Side-chain swaps in a helical minibinder against a MarR-family regulator

An arginine stands out from the helical surface of the target, a MarR-family transcriptional regulator from the Terrabacteria group, offering both a positive charge and a long aliphatic stem. The binder modelled against this surface is a 77-residue minibinder that meets it with two helices. All structures and effects described here come from computation, and none was measured in an experiment.

Target sequence: MDLFDQQKDIFGKVFLLANKLQIIGDAHLKEHDITIKQWFLITVISHFDDSPMITEVASMMGSSRQNVKQLANKLQDRGFVTIEKDRQDSRILRLKLTTKNEVFWSETAEKDRDFILTLFKGLSIDEITHMYSGINKVLEQIDYIEKN

Starting binder sequence: SEEERERRRRRRRITRAIRRARTRYEGQVSAILDELAENGAGDPEAEAEAMRRAKRLDRRYKRRAKRLIALLIEVEQ

The two are predicted to dock like this:
Amino acid sequence: MDLFDQQKDIFGKVFLLANKLQIIGDAHLKEHDITIKQWFLITVISHFDDSPMITEVASMMGSSRQNVKQLANKLQDRGFVTIEKDRQDSRILRLKLTTKNEVFWSETAEKDRDFILTLFKGLSIDEITHMYSGINKVLEQIDYIEKN
Amino acid sequence: SEEERERRRRRRRITRAIRRARTRYEGQVSAILDELAENGAGDPEAEAEAMRRAKRLDRRYKRRAKRLIALLIEVEQ
Repeated sequence: MDLFDQQKDIFGKVFLLANKLQIIGDAHLKEHDITIKQWFLITVISHFDDSPMITEVASMMGSSRQNVKQLANKLQDRGFVTIEKDRQDSRILRLKLTTKNEVFWSETAEKDRDFILTLFKGLSIDEITHMYSGINKVLEQIDYIEKN
Repeated sequence: SEEERERRRRRRRITRAIRRARTRYEGQVSAILDELAENGAGDPEAEAEAMRRAKRLDRRYKRRAKRLIALLIEVEQ
């Protein structure tokens, strides 16, 4: 198989994969009334030691500040996140995970693990390792393109 | 106020403990899955044993998380 044909096919398949993951991810989270994009926002916030700024979260997610704020507003309406003004600069908004979120996060840990394991069940260790490395390298190349 | 600052510090300490408990739990489960992949991939008995070990860790983590969350609820009152 031609290497360039594989590159073109992977490029198209990333869009297909993202759409299908959103569908099955939303179904996985349906009983909690959150979407996979909202779940991803919670995941990113949880990686910070303290209440991160919206700008920090947006950078880590590869998303706009506006999109992060929209997701955070929906999560705040459901009690998972609070949006708070920074004490020193009221133009800065910070995201804080609530006690309700901590309950949710701890109770779903096993199901979330099983979901991921099922998704990758058909791949060997080598396939997972190479996919991991390849995706990270493409993301680095995209960052380079955006800066230049 | 001093009471609000102390409550904030206590909340932060508990939240950090919750995050550390999650990270430790995930690392322990990951180690089980790595052992299975290296030594028992495709063996139904090895897979079942790995699953039983993971479920024991799931229960221990959930119990510890519930204790920490109870402390978090007390701080918020």

That arginine is the target's Arg113. In the starting model it is met by Tyr25 and Val29 from the binder's first helix and Asp58 from its second. The site extends to the target's Leu117 and Ile125 on one side, and past Glu102 and Thr99 to Lys96 and Arg87 on the other. Every swap is made in the binder, and each mutant is built on and compared with the best design so far.

Mutant 1. I18A, in the first helix, ranks worse and is not kept. The binder's Ile18 rests against the target's Glu102, which alanine hardly reaches. Binder Leu72 picks up contact with Glu102, while Leu33 loses its contact with the target's Leu117. The likely cost is the loss of nonpolar cover over the glutamate's stem.

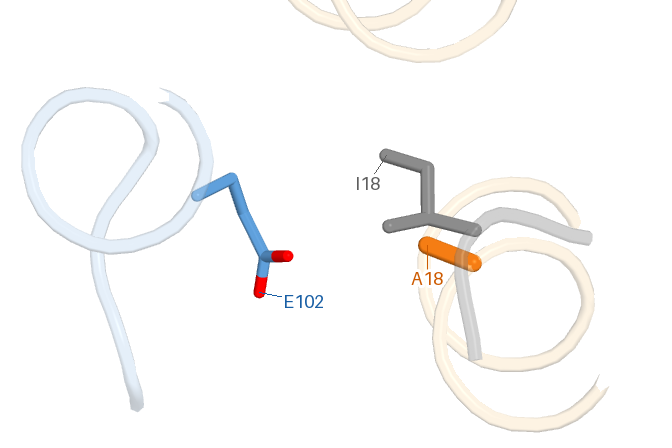
I18A beside Glu102, with the old side chain in gray, the new one in orange and the target's residues in blue. These views use one predicted model apiece and draw its polar contacts as dashes; the description keeps to bonds found in a majority of the models.

Mutant 2. I73V, in the second helix, is predicted to be harmless. Valine is one carbon shorter and only grazes the target's Thr99, against which isoleucine packs. That contact seems dispensable, perhaps because the binder's Leu72 and Glu76 also meet Thr99. With nothing gained, Ile73 stays.

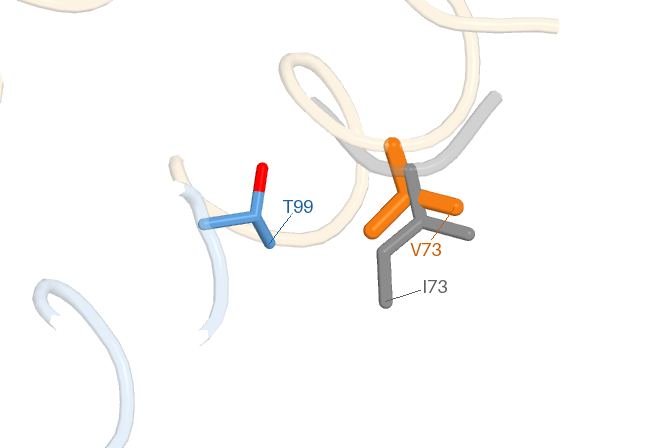
I73V near the target's Thr99.

Mutant 3. With A54M, predicted affinity rises. Ala54, in the binder's second helix, makes no lasting contact with the target, whereas methionine reaches Arg113 and lies against it. A long, flexible, nonpolar side chain suits an arginine's stem, and this added packing probably explains the gain. The mutant becomes the best design so far.

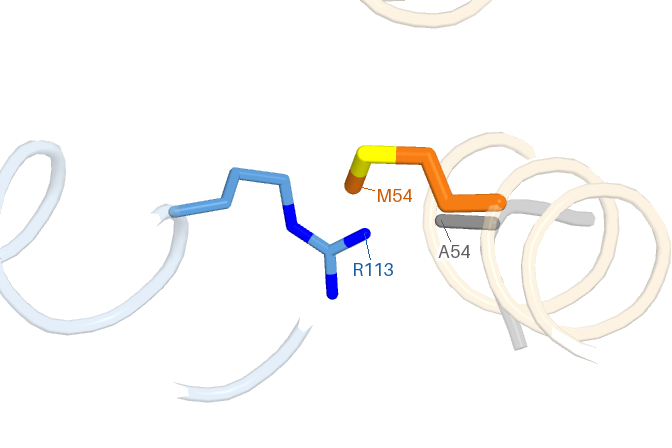
A54M with the target's Arg113.

Mutant 4. I18A, now made alongside Met54, again gives a poorer predicted binder. Packing on the target's Glu102 fades as before, but the other losses differ: binder Arg8, Arg19 and Ile73 stop packing on the target's Arg87, Ser46 and Thr99, respectively. The loss at Glu102 is common to both mutants and so is the likelier cause. Ile18 is retained.

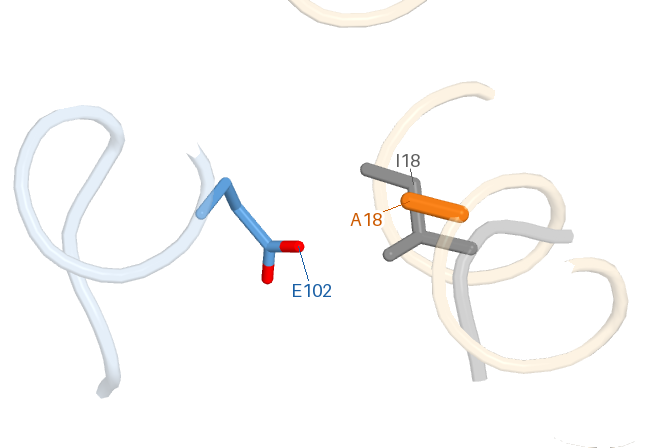
I18A in the Met54 design, next to the target's Glu102.

Mutant 5. R11H is predicted to be helpful. Arg11, in the binder's first helix, packs on the target's Lys96 and hydrogen-bonds to the backbone of Leu97, but it also sets one positive charge beside another. The smaller, mostly neutral histidine only brushes Lys96. Relief of the repulsion plausibly outweighs the lost contacts, and His11 joins Met54 in the best design so far.

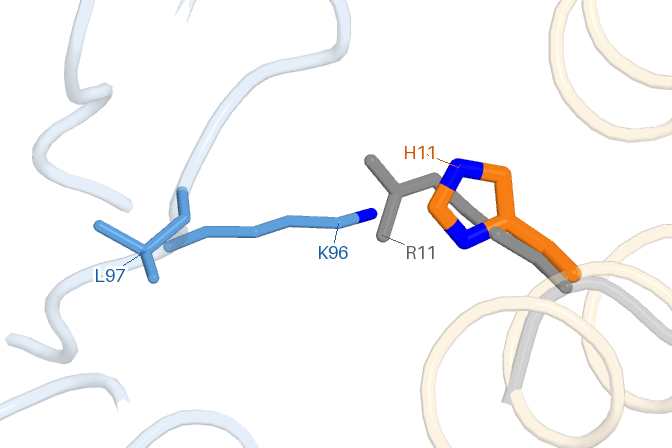
R11H near the target's Lys96 and Leu97.

Mutant 6. E35D leaves the ranking essentially unchanged. Neither glutamate nor aspartate at this first-helix position makes steady contact with the target, and the swap preserves the negative charge, so the interface has little to respond to. Glu35 remains.

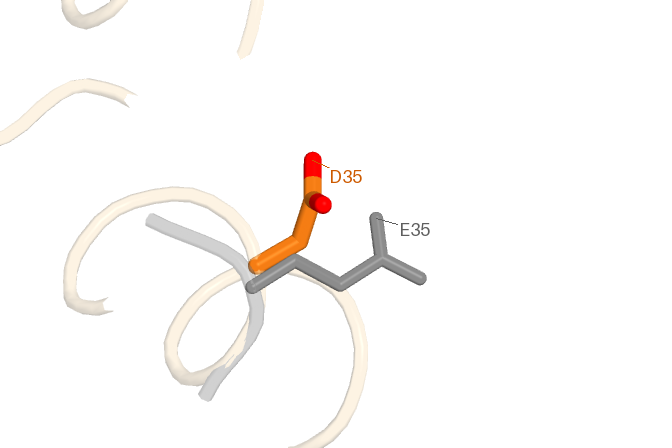
E35D, with no target residue close enough to be drawn.

Mutant 7. For R16I, predicted affinity holds about level. The binder's Arg16 forms a salt bridge with Asp50 in a target loop, and isoleucine trades this for a glancing contact with Asp49. The bridge appears to be worth little, as is common for charge pairs exposed to water. The swap is not adopted.

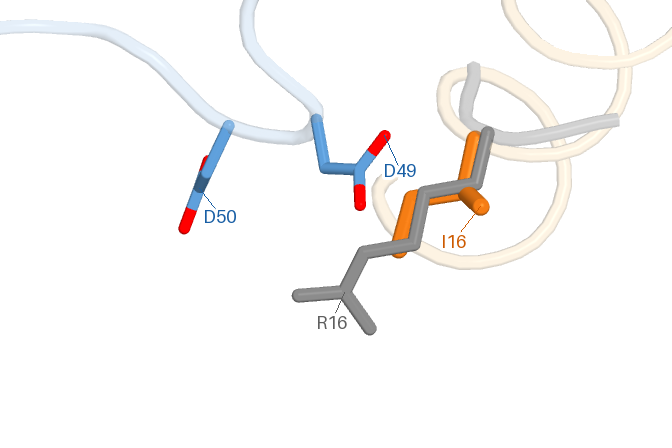
R16I beside the target's Asp49 and Asp50.

Mutant 8. R12M, one helical turn earlier, is also predicted to be harmless. Arginine and methionine alike only skim the target's Asp50, which suggests that this acidic loop does not depend on a positive charge at binder position 12. Arg12 is left in place.

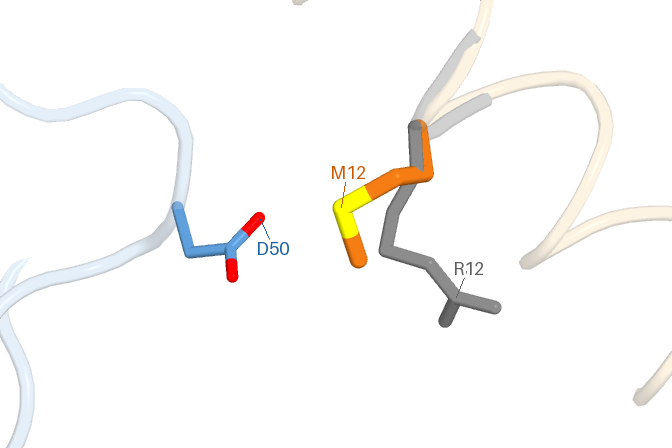
R12M next to the target's Asp50.

Mutant 9. A65V ranks far worse and is discarded. Ala65, in the binder's second helix, sits just within reach of the target's Ser106. Valine presses against that serine, and binder Arg22 loses its packing on the target's Ala109. The gap probably has room for little more than a methyl group, so the extra bulk may disturb how the helices seat.

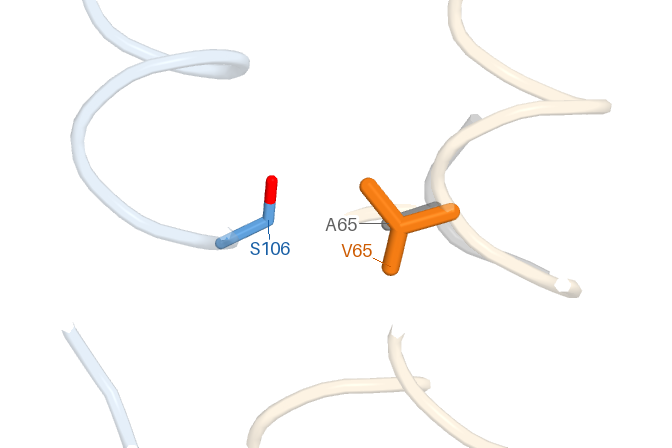
A65V facing the target's Ser106.

Mutant 10. Predicted affinity falls sharply with R19P. In the best design so far, the binder's Arg19 lightly touches the target's Ser46, Phe48 and Leu97. The proline mutant cannot be placed on the target with confidence, so its contacts cannot be read. Proline lacks the backbone NH that a helix needs, and disruption of the first helix is the likely explanation. Arg19 stays.

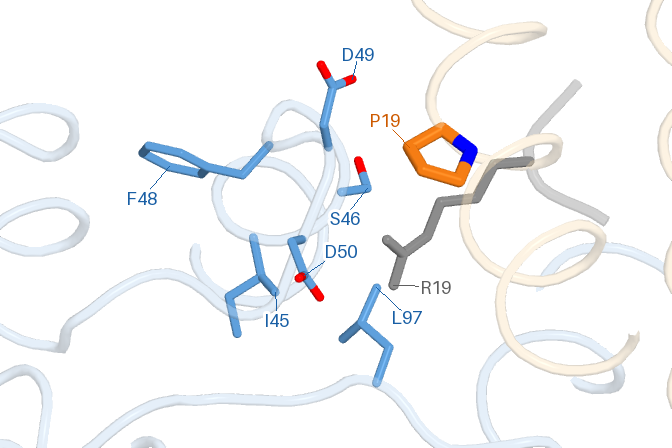
R19P with the target's Ile45, Ser46, Phe48, Asp49, Asp50 and Leu97.

Mutant 11. R8Y ranks about the same. Arg8, early in the first helix, packs on the target's Arg87 despite their like charges, and tyrosine gives up both the packing and the repulsion. Elsewhere, binder Lys55 gains a salt bridge with the target's Glu110, while Leu33 slips off the target's Leu117. These changes may offset one another, and the swap is not carried forward.

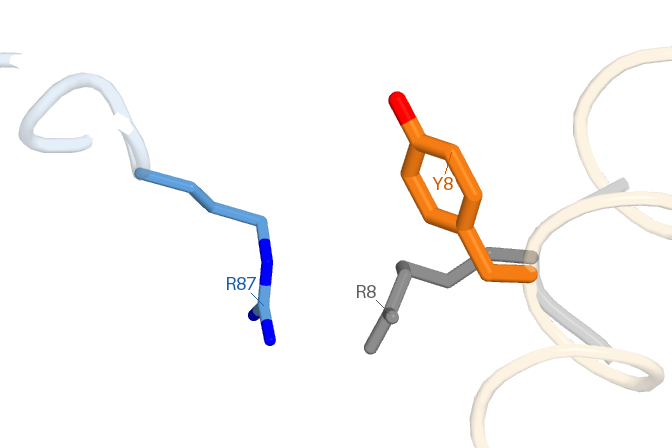
R8Y near the target's Arg87.

Mutant 12. H11W is predicted to be harmful. Tryptophan packs on the target's Lys96, which histidine scarcely touches, yet the closer contact brings no benefit. A large ring may crowd the lysine or screen its charge from water. The binder keeps His11.

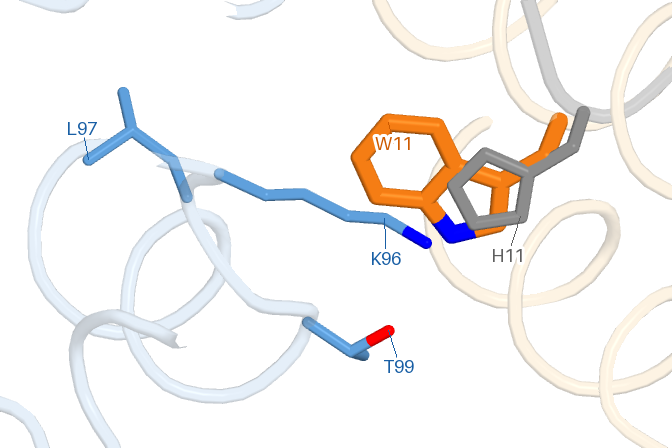
H11W with the target's Lys96, Leu97 and Thr99.

Mutant 13. I18M yields a poorer predicted binder and is set aside. Methionine packs on the target's Glu102 just as isoleucine does, so the contacts do not explain the drop. Taken with the alanine mutants, the result suggests that the branched, less flexible shape of isoleucine matters as well as its reach.

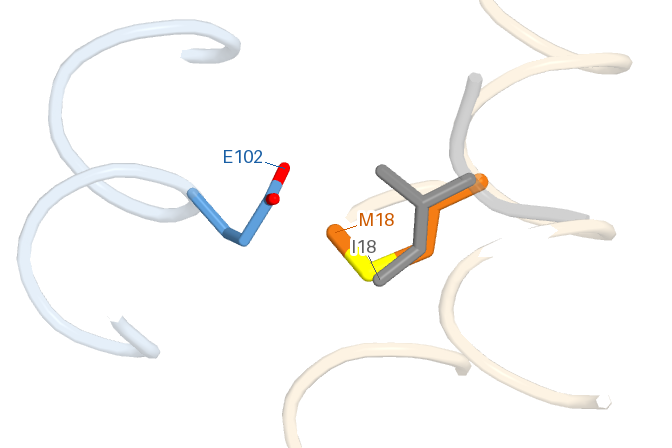
I18M against the target's Glu102.

Mutant 14. H11F lowers predicted affinity by a wide margin, and His11 again stays. Phenylalanine, like tryptophan, packs on the target's Lys96. All three side chains that lean on this lysine, including the original arginine, rank below histidine, so light contact from a compact polar residue seems to suit it. Why phenylalanine costs so much is not clear from the contacts.

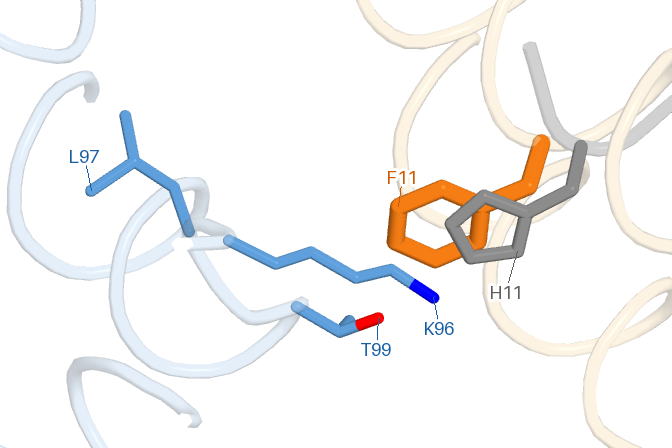
H11F with the target's Lys96, Leu97 and Thr99.

Mutant 15. Y25F is predicted to be very harmful. Removing the hydroxyl of the binder's Tyr25 abolishes its hydrogen bond to the target's Arg113, and the remaining ring only grazes Ala109 and Arg113. Binder Ile18 and Val29 lose their packing on Glu102 and Arg113, respectively, a loss that a new salt bridge from Lys55 to the target's Glu110 does not repay. The hydroxyl appears to hold the first helix in position, and Tyr25 is kept.

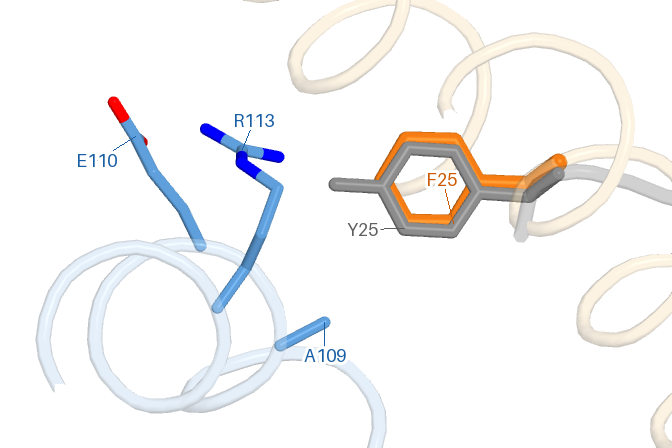
Y25F beside the target's Ala109, Glu110 and Arg113.

Mutant 16. Y25D also ranks far worse and is dropped. Aspartate could in principle pair with the target's Arg113, but it makes no steady contact, probably because it is too short. The binder's Met54 packing and Asp58 salt bridge with Arg113 both disappear, as does Ile18's packing on Glu102. Position 25 thus seems to need tyrosine's length and its polar tip together.

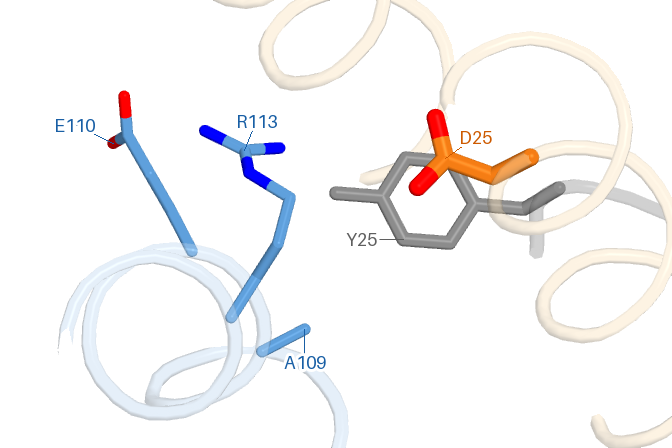
Y25D beside the target's Ala109, Glu110 and Arg113.

Mutant 17. R19K makes no appreciable difference to predicted affinity. Lysine hydrogen-bonds to the backbone of the target's Ser46 and Phe48, residues that arginine only brushes in the best design so far. Either long, positive, helix-compatible side chain appears to serve, in contrast to proline. Arg19 is retained.

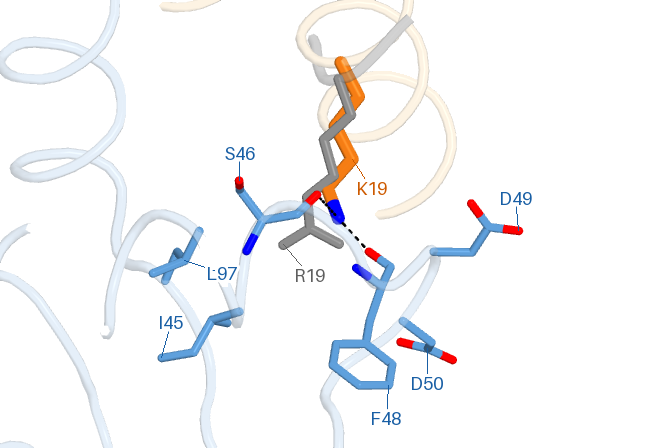
R19K with the target's Ile45, Ser46, Phe48, Asp49, Asp50 and Leu97.

Mutant 18. A65L gives a much poorer predicted binder. Leucine packs on the target's Ser106 and Glu107, and the binder shifts on the target. Binder His11, Tyr61 and Ile69 find new contacts with the target's Thr99, Ser106 backbone and Glu107, respectively, while Arg8 leaves Arg87 and Ile18 leaves Glu102. As with valine, the side chain seems too large for the gap, and Ala65 stays.

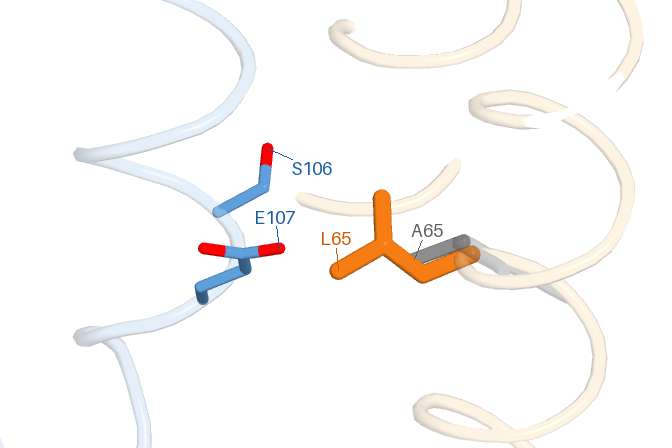
A65L near the target's Ser106 and Glu107, with the old binder laid onto the new pose.

Mutant 19. D34M ranks better and is carried forward. Asp34, late in the binder's first helix, has no steady partner on the target. Methionine just reaches the target's Ile125, and binder Met54 now also packs on Leu117. The direct contact is slight, so the gain may come from replacing a charge near this nonpolar patch, from the added Met54 packing, or from both.

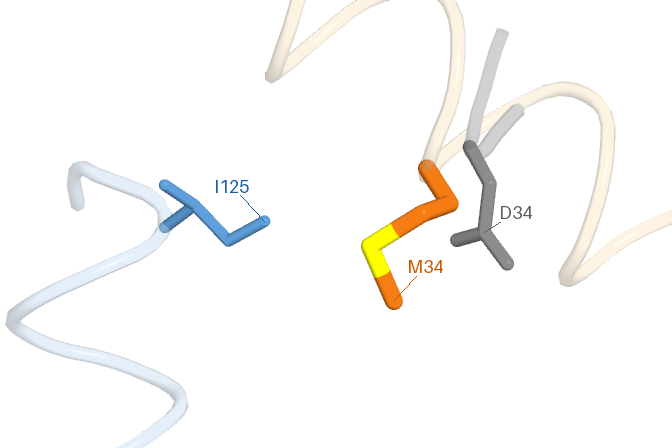
D34M near the target's Ile125.

The best design overall is mutant 19, which combines R11H, D34M and A54M. It ranks far better than the starting binder, and its interface is predicted with confidence.

Final binder sequence: SEEERERRRRHRRITRAIRRARTRYEGQVSAILMELAENGAGDPEAEAEAMRRMKRLDRRYKRRAKRLIALLIEVEQ

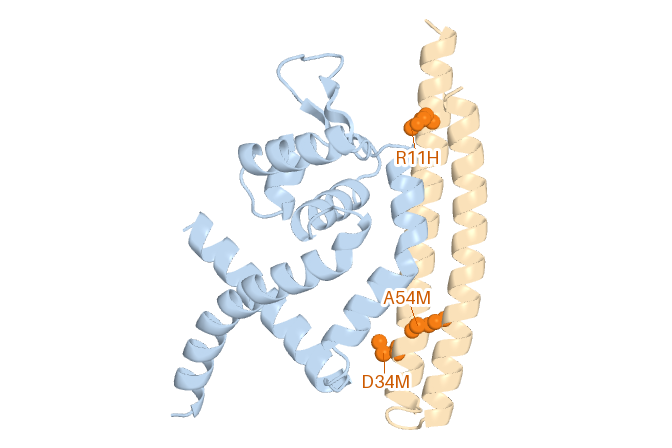
The whole final complex, with the target in pale blue, the binder in pale orange and the side chains that differ from the start as orange spheres.

Against this target, the predictions favor a binder that surrounds Arg113, with a hydrogen bond from Tyr25, a salt bridge from Asp58 and nonpolar packing from Val29 and Met54. They also favor nonpolar side chains toward the target's Leu117 and Ile125, supplied by Leu33, Met34, Ala37 and Met54. Among the residues tried, the preferences are isoleucine at binder position 18 against Glu102, alanine at 65 opposite Ser106, and histidine at 11 beside Lys96. The binder's Arg22 on Trp105, Tyr61 on Ser106, Lys62 on Glu110 and Ile69 on Glu102 and Val103 also form part of the modelled interface, though none was varied.

Binder positions 8, 12, 16, 35 and 73 tolerate the swaps tried, and position 19 accepts arginine or lysine. The predictions argue against losing the hydroxyl or reach of Tyr25, replacing Ile18 with alanine or methionine, enlarging Ala65, putting arginine or a bulky hydrophobic ring at position 11, and placing proline within the first helix.